The target was the exodeoxyribonuclease 7 small subunit from Desulfobulbales: MAKRTFENALTKLDRITAELEQGDLGLDNSLKKFDEGVQLVKFCNEKLEEARSQVELLLKKNDKLTAVPFSEEATEVLKC

The starting antibody Fv, numbered sequentially along each chain, was: VH: QVQLQQSGTELKKPGASVKISCKATGYISTDDIFEWIKQRPGHGLEWIGEILLEDGESNYNENFKGKATFTANTSSNTVYMQLSSLTSEDSAVYYCAREFGGRALDYWGQGTLVTVSA VL: DIVMTQSQKFMSTSVGDRVSVTCKASQNIGSYLAWYQEKPGQSPKTLIYSATDRYSGVPDRFTGSASGTDFTLTITNVQSEDLAEYFCQQRSNDPLTFGGGTKLEIK

Predicted complex (target, then binder):
């Protein structure tokens, strides 16, 4: 999937971290890479919180109604 | 530090196709996502879709499925957009841009003007 | 699709003024909003991401704020180089839609 996901954000964050540890970037490039790294961390945390909220919604739904088979389309509808 | 260089102006006839390139230089990794944006006078900006440089996987705005096709050449850090079956509605400036941390587009190409006329 | 509405298409101001460009989302988008500046003859540049965060190198006279689905880009101490069109973009759900734009003219 081309869309920025939790998984590909983690992969890019790992590469940014390696680039910063290598120390070859120069100051301006290091600051920009660091800033993007911070935003990727924030992005990942937001995706975890969204997933936690969806799990809570599904648990509440299962307590009151027959379970609906899980799918990404069903999850996206619930987020709206 | 990152530059996106797009191919030049295109003049096309209705029914033709066009392929626009976007070459990235500077601190680019294969995990970078590039997005394509259409700008017509009076219609603002439209998001066409996105492509992951590493494997060319693409995600399209539904309105552009069948119109736009993205490809990538990872070895040259170049992404491409092909527009098919051109009509006058496809006359626009097209931008490529790089996704920044899931939040925005931080680097934009210079734009490619496509003009479709009989 | 999420509709982003910039109700003011054209605004006129003077150097040194304070101006606010507004953008309203048709549904909750959280903080997933970016602001871009397009100067005449130039490609867009990023001003604000995550509704309130200033991109590297953007002057502090540019400020983003949010209240519910209402988003505001505020420019204080307007400079002549701020002559541009300003666009918001939501990045919450595909398609990643833009507002219609606001052209800022400097008297």
């Amino acid at each position: 999937m081309a869309k920025r996901t939790f998984e590909n954000a983690l992969t890019k964050l790992d590469r940014i971290t390696a680039e910063l540890e290598q120390g070859d970037l120069g100051l301006d490039n290091s600051l920009k890479k660091f800033d993007e790294g911070v935003q990727l961390v924030k992005f990942c945390n937001e995706k975890l919180e969204e997933a936690r909220s969806q799990v809570e919604l599904l648990l509440k739904k299962n307590d009151k109604l027959t379970a609906v088979p899980f799918s990404e389309e069903a999850t996206e509808v619930l987020k709206c | 530090q990152v530059q996106l260089q797009q191919s030049g102006t295109e003049l096309k006839k209705p029914g033709a196709s066009v392929k626009i390139s976007c070459k990235a230089t500077g601190y680019i990794s294969t995990d970078d996502i590039f997005e394509w944006i259409k700008q017509r006078p009076g219609h603002g900006l439209e998001w066409i879709g996105e492509i992951l440089l590493e494997d060319g996987e693409s995600n399209y705005n539904e309105n552009f499925k069948g119109k736009a096709t993205f490809t990538a050449n990872t070895s040259s850090n170049t992404v491409y957009m092909q527009l098919s079956s051109l009509t006058s509605e496809d006359s626009a400036v097209y931008y490529c841009a790089r996704e920044f941390g899931g939040r925005a587009l931080d680097y934009w190409g210079q734009g490619t003007l496509v003009t479709v006329s009989a | 699709d999420i509709v982003m509405t910039q109700s003011q298409k054209f605004m006129s101001t003077s150097v040194g003024d304070r101006v606010s460009v507004t953008c309203k989302a048709s549904q909750n988008i959280g903080s997933y909003l970016a602001w871009y500046q397009e100067k005449p003859g130039q490609s867009p540049k990023t001003l604000i991401y995550s509704a309130t965060d200033r991109y590297s190198g953007v002057p502090d006279r540019f400020t983003g704020s949010a209240s519910g689905t209402d988003f505001t880009l505020t420019i204080t101490n307007v400079q002549s180089e701020d002559l541009a069109e300003y666009f918001c973009q939501q990045r919450s759900n595909d398609p990643l839609t833009f507002g219609g734009g606001t052209k800022l003219e400097i008297k």

Every structure and every verdict on binding here came from computation, and none from measurement.

The first mutant was H:Ser29Thr + H:Arg103Pro (H: and L: mark the heavy and light chains, and unprefixed residues are the target's). H:Ser29 had no stable partner, while H:Arg103 lay against Gln39 and formed a salt bridge with Glu46. Versus the template, meaning the best design so far, the pair was predicted to bind worse. The complex could not be modelled reliably. Proline may have distorted CDR-H3, but neither replacement was tested alone.

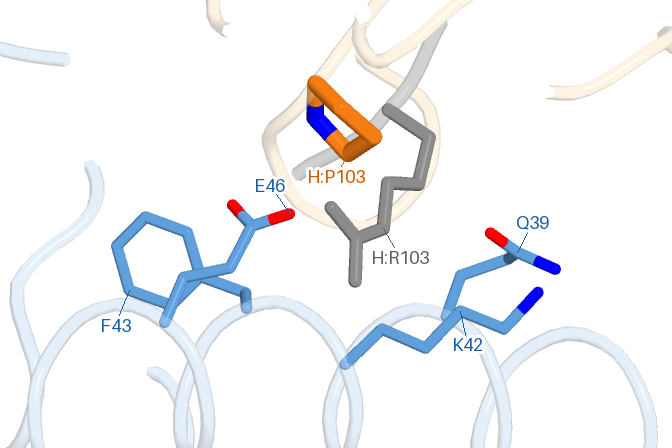
H:Arg103Pro beside Gln39, Lys42, Phe43 and Glu46, with the old side chain in gray, the new one in orange and target residues in blue. Throughout, dashed lines are the polar contacts of just the one model drawn; the text goes by what most predictions agree on, which may be fewer bonds.

H:Tyr27Gly + H:Leu52Ile changed a CDR-H1 tyrosine that rested on Leu25 and Asn29, and a CDR-H2 leucine that touched Ala2. The complex with this mutant was predicted to be less tight than the template's. H:Gly27 only grazed Lys33, H:Ile52 met Lys3, and H:Glu57 moved from Met1 to Lys3. Losing the aromatic ring was a plausible cause, although the rearrangement at the target's N-terminus could also have contributed.

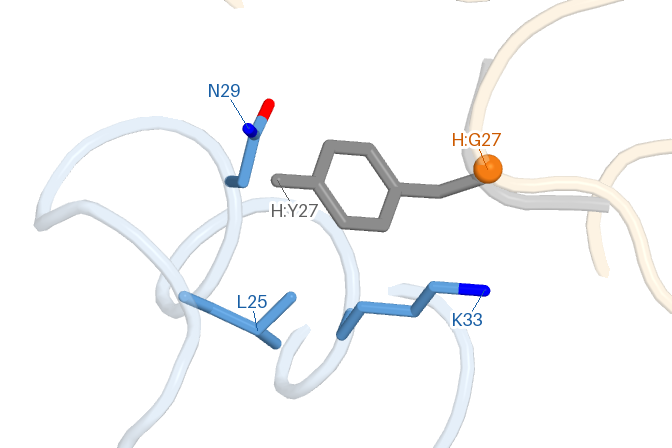
H:Tyr27Gly with target residues Leu25, Asn29 and Lys33.

L:Tyr49Lys replaced a framework tyrosine that hydrogen-bonded to Asp35 and Gln39 and leaned on the latter. The takeaway was that predicted binding deteriorated. The lysine stayed against Gln39 and made a salt bridge with Asp35, but the tyrosine's hydrogen bonds disappeared, as did the bridge between L:Asp94 and Lys3. A charged group is costly to draw out of water, and the new ion pair probably did not repay that cost.

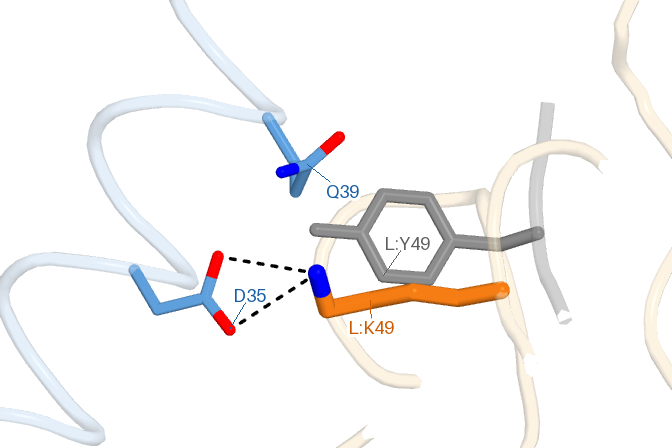
L:Tyr49Lys next to Asp35 and Gln39 of the target.

H:Thr30Lys altered a CDR-H1 threonine that hydrogen-bonded to Arg15. Judged against the template, it conferred diminished binding in the prediction. The lysine lay against Arg15, bringing two positive charges together, and the bridge from L:Asp94 to Lys3 was lost. Repulsion from the arginine was the likeliest explanation.

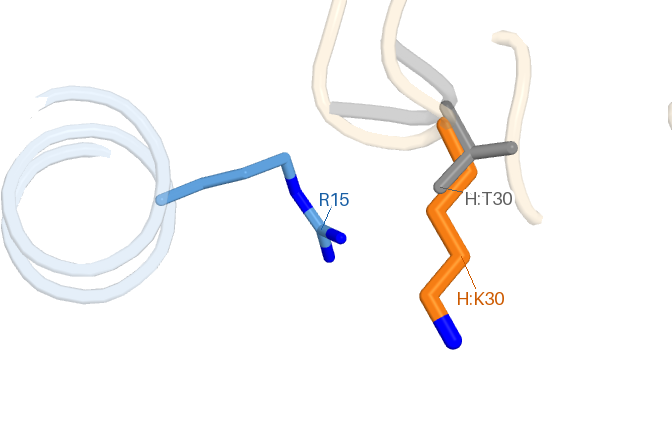
H:Thr30Lys alongside the target's Arg15.

H:Gly101Leu + H:Arg103Asn changed two CDR-H3 residues: the glycine, whose backbone hydrogen-bonded to Glu36, and the arginine that reached Gln39 and Glu46. The expected effect on affinity was strongly detrimental. No trustworthy arrangement of the complex emerged. Glycine fits spaces and backbone angles that other residues cannot, so leucine may have disrupted the loop, though its share could not be separated from the asparagine's.

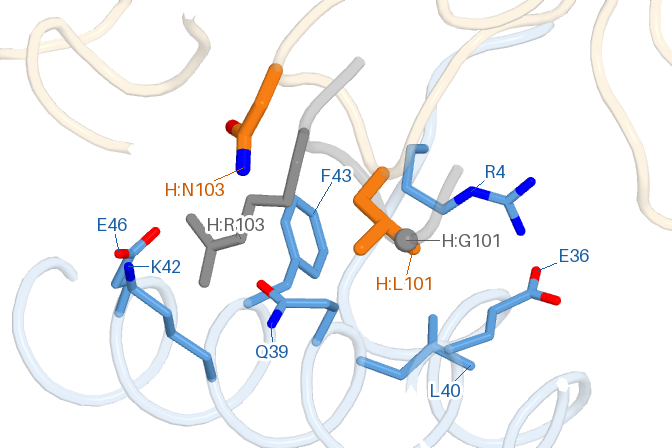
H:Gly101Leu + H:Arg103Asn among target residues including Glu36, Gln39, Phe43 and Glu46.

H:Ile33Gln put a polar amide in place of a CDR-H1 isoleucine that sat against Arg4. Versus the template, it was predicted to bind worse. The model was too uncertain to supply contacts that might explain this. Possibly the branched, nonpolar side chain had helped to hold its loop in shape.

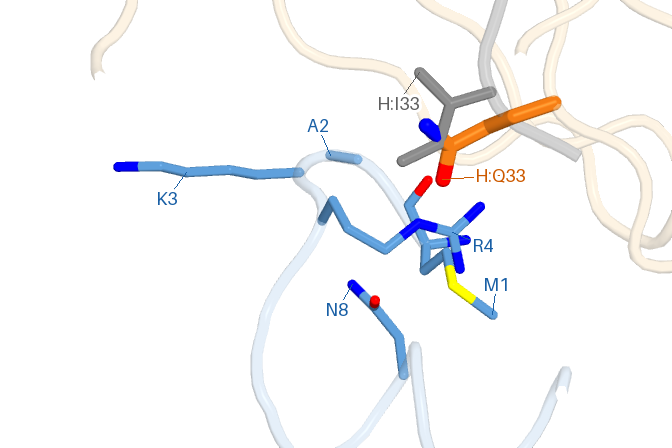
H:Ile33Gln near the target's Met1, Ala2, Lys3, Arg4 and Asn8.

H:Thr30Asp + H:Asp32Glu replaced the threonine bonded to Arg15 and lengthened an aspartate that paired with Lys12 close to the like-charged Glu36. The resulting complex was computed to be about as tight as the template's, and the template was retained. H:Asp30 found no lasting partner, while H:Glu32 kept both the salt bridge and the acidic neighbour. Unless the replacements offset each other, the threonine's hydrogen bond was dispensable and either acid could serve Lys12.

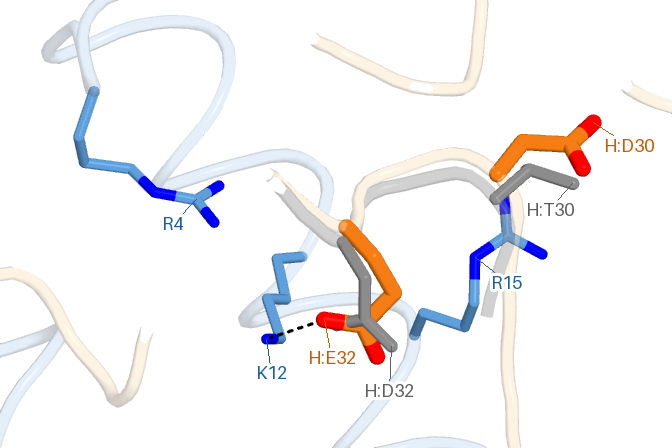
H:Thr30Asp + H:Asp32Glu with Arg4, Lys12 and Arg15 of the target.

H:Arg98Tyr removed a CDR-H3 arginine that formed a salt bridge with Glu36 while lying near the positive Lys12 and Lys33. Here the lesson was that predicted binding deteriorated sharply. The antibody could not be placed on the target with confidence. Any relief from the nearby lysines was presumably outweighed by losing the ion pair or by forcing a rigid ring into the base of the loop.

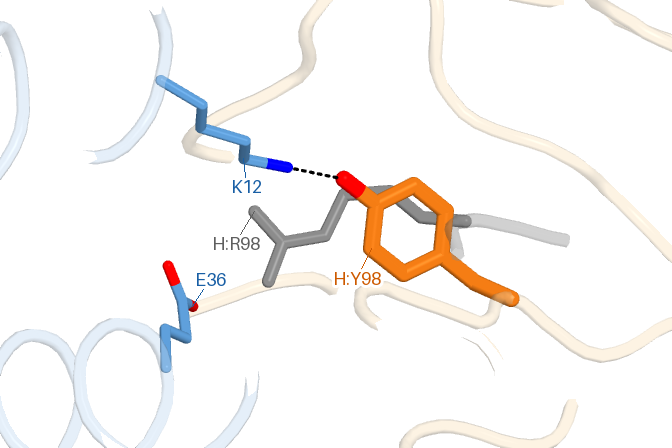
H:Arg98Tyr beside target residues Lys12 and Glu36.

H:Ser29Glu + H:Arg103Met returned to the serine without a stable partner and the arginine that contacted Gln39 and Glu46. Judged against the template, the pair conferred greatly improved predicted binding, and this mutant became the new template. H:Glu29 formed salt bridges with Arg15 and Lys33 despite the nearby Glu19, and H:Met103 nestled against Gln39, Lys42 and Phe43. H:Tyr27 also gained a hydrogen bond to Glu19, and H:Asp31 a bridge to Lys12, while H:Thr30 let go of Arg15.

The acid appeared to complement a basic patch, and the flexible, nonpolar methionine to suit the phenyl ring and the carbon stems beside it. Neither could be credited alone, but the arginine's bridge to Glu46 was evidently not essential.

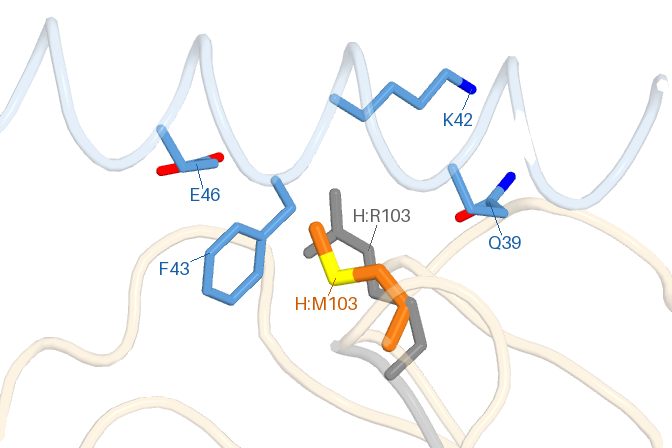
H:Arg103Met with the target's Gln39, Lys42, Phe43 and Glu46.

H:Gly101Phe + L:Tyr55His changed the glycine bonded to Glu36 and a CDR-L2 tyrosine that, in the new template, lay against Lys32 and hydrogen-bonded to it. The computed effect on affinity was severely detrimental. No dependable structure was obtained. Crowding at H:Gly101 was again a reasonable suspicion, but a contribution from the histidine could not be excluded.

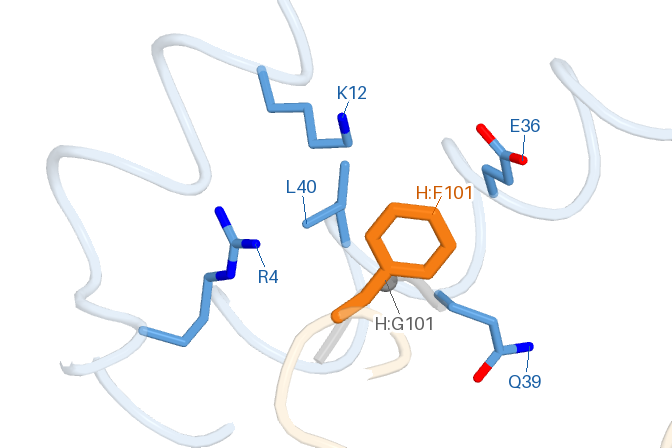
H:Gly101Phe amid Arg4, Lys12, Glu36, Gln39 and Leu40 of the target.

L:Asp53Val replaced a CDR-L2 aspartate that made a hydrogen bond with Gln39 and a salt bridge with Lys42. Versus the template, it was predicted to bind far worse. Its position on the target remained unresolved. Valine has neither a charge nor a polar side chain, so the loss of both interactions was the probable reason.

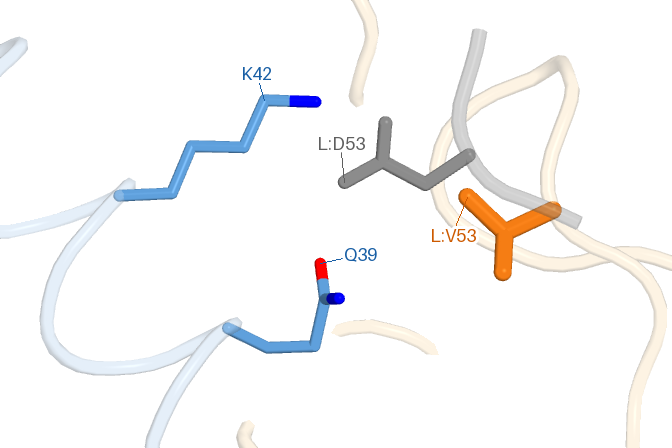
L:Asp53Val next to target residues Gln39 and Lys42.

H:Gly101Glu altered only the glycine whose backbone bonded to Glu36. This complex was expected to be much less tight than the template's, and it yielded no reliable contacts. Repulsion from Glu36 may have played a part. However, the mutants carrying leucine or phenylalanine here had also fared very poorly, so a need for glycine's small size or flexibility was the simplest reading of all three.

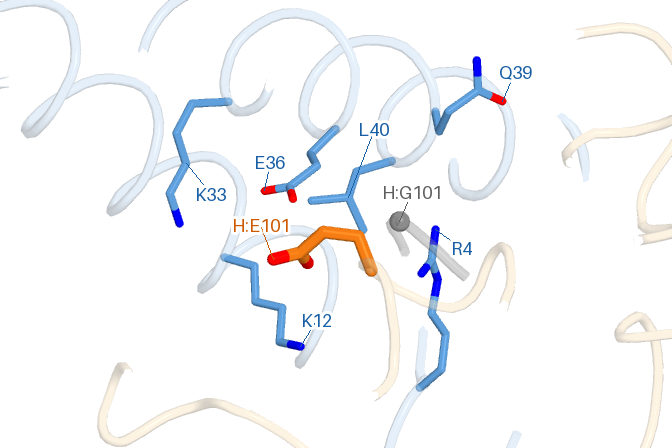
H:Gly101Glu with target residues including Lys12, Glu36, Gln39 and Leu40.

L:Gly30His added a side chain at a CDR-L1 position that only brushed Glu46. The upshot was that predicted binding held roughly steady, so the replacement was not carried forward. The histidine rested on Glu50. There seemed to be room for a ring here, but a contact at the rim of an interface may add little.

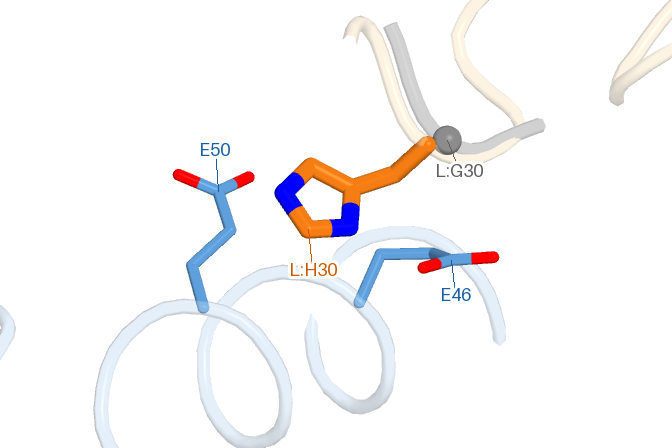
L:Gly30His near the target's Glu46 and Glu50.

L:Tyr32Leu + L:Ser92Lys came next. The CDR-L1 tyrosine lay against Phe43 and Glu46 and hydrogen-bonded to the backbone of Phe43 and Lys47, while the CDR-L3 serine scarcely reached Lys47 and Glu50. Judged against the template, the pair conferred greatly diminished binding in the model. L:Leu32 touched only Glu46, whereas L:Lys92 gained a salt bridge with Glu50 and a backbone hydrogen bond with Lys47. Losing the tyrosine's ring and hydroxyl probably outweighed those gains, although no mutant separated the two replacements.

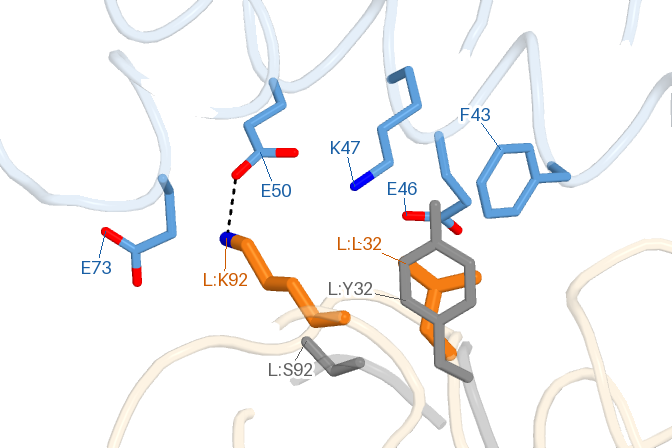
L:Tyr32Leu + L:Ser92Lys with target residues including Phe43, Glu46, Lys47 and Glu50.

L:Tyr55Ala cut back the tyrosine that leaned on Lys32 and hydrogen-bonded to it. The predicted effect on affinity was beneficial, and the replacement joined H:Ser29Glu + H:Arg103Met in the template. The alanine made no persistent contact with the target, while H:Gln1 gained a hydrogen bond to Asp28. The local contacts did not explain the improvement, though removing the ring may have let the partners settle together differently.

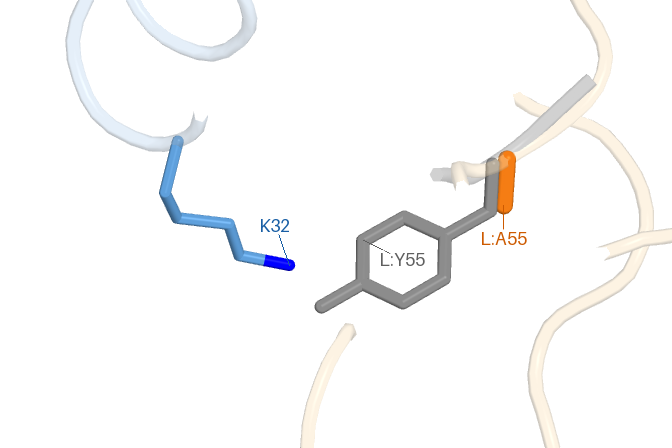
L:Tyr55Ala beside Lys32 of the target.

H:Phe100Arg replaced a CDR-H3 ring that lay along a target helix, across Lys32, Asp35, Glu36 and Gln39. Versus the updated template, it was computed to bind far worse. The arginine formed a salt bridge with Glu36 and a backbone hydrogen bond with Arg4, but it approached the positive Lys12 and gave up the ring's other partners. H:Tyr27 also lost Glu19 and Leu25. Broad aromatic packing apparently suited this surface better than an added ion pair.

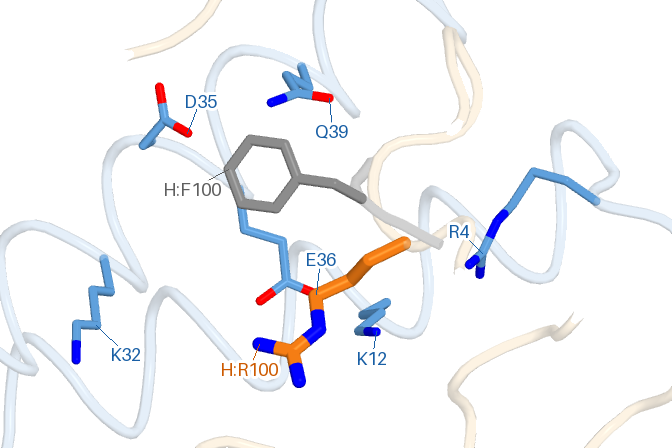
H:Phe100Arg among the target's Arg4, Lys12, Lys32, Asp35, Glu36 and Gln39.

H:Gly102Pro changed a CDR-H3 glycine in only glancing contact with Arg4, Leu40 and Phe43. The complex with this mutant was predicted to be much less tight than the template's. Proline settled against Leu40 and Phe43, but contacts shifted elsewhere, with H:Gln1 losing Asp28 and H:Tyr27 losing Asn29. The added nonpolar packing gave no reason for such a decline, which suggested that proline's rigid backbone had strained the loop.

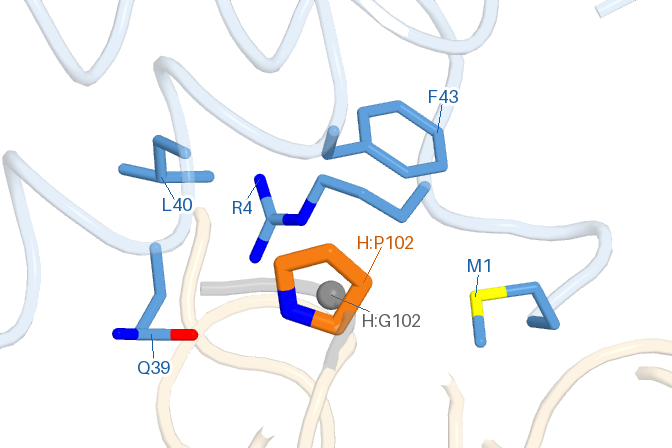
H:Gly102Pro with target residues including Arg4, Leu40 and Phe43.

The best design overall carried H:Ser29Glu + H:Arg103Met + L:Tyr55Ala. Its interface was modelled with confidence, and it was predicted to bind far better than the starting antibody.

Its sequence was: VH: QVQLQQSGTELKKPGASVKISCKATGYIETDDIFEWIKQRPGHGLEWIGEILLEDGESNYNENFKGKATFTANTSSNTVYMQLSSLTSEDSAVYYCAREFGGMALDYWGQGTLVTVSA VL: DIVMTQSQKFMSTSVGDRVSVTCKASQNIGSYLAWYQEKPGQSPKTLIYSATDRASGVPDRFTGSASGTDFTLTITNVQSEDLAEYFCQQRSNDPLTFGGGTKLEIK

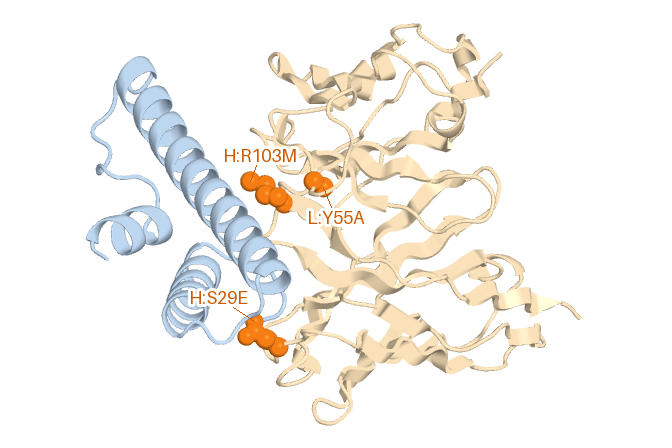
The whole final complex, with the target in pale blue, the antibody in pale orange and the side chains that differ from the start as orange spheres.

Taken together, the predictions favored a binder whose CDR-H3 laid nonpolar side chains along the target's helical surface from Lys32 to Phe43: an aromatic ring at H:Phe100 and a pliable chain at H:Met103, with H:Gly101 and H:Gly102 left as glycines between them. They also favored keeping H:Arg98, although its bridge to Glu36 was absent from the final model and its role remained uncertain. In CDR-H1, the preferred design presented the acids H:Glu29, H:Asp31 and H:Asp32 to the basic patch of Lys12, Arg15 and Lys33, and kept H:Tyr27 and H:Ile33 beside them. The evidence for H:Glu29 and H:Met103 applied to them as a pair.

On the light chain, the predictions favored aromatic residues at L:Tyr32, facing Phe43, Glu46 and Lys47, and at L:Tyr49, facing Gln39. They preferred an acid at L:Asp53 for Gln39 and Lys42, and a small side chain at L:Ala55. They argued against a positive charge next to Arg15, proline in the middle of CDR-H3, and trading a well-seated aromatic ring for a new salt bridge.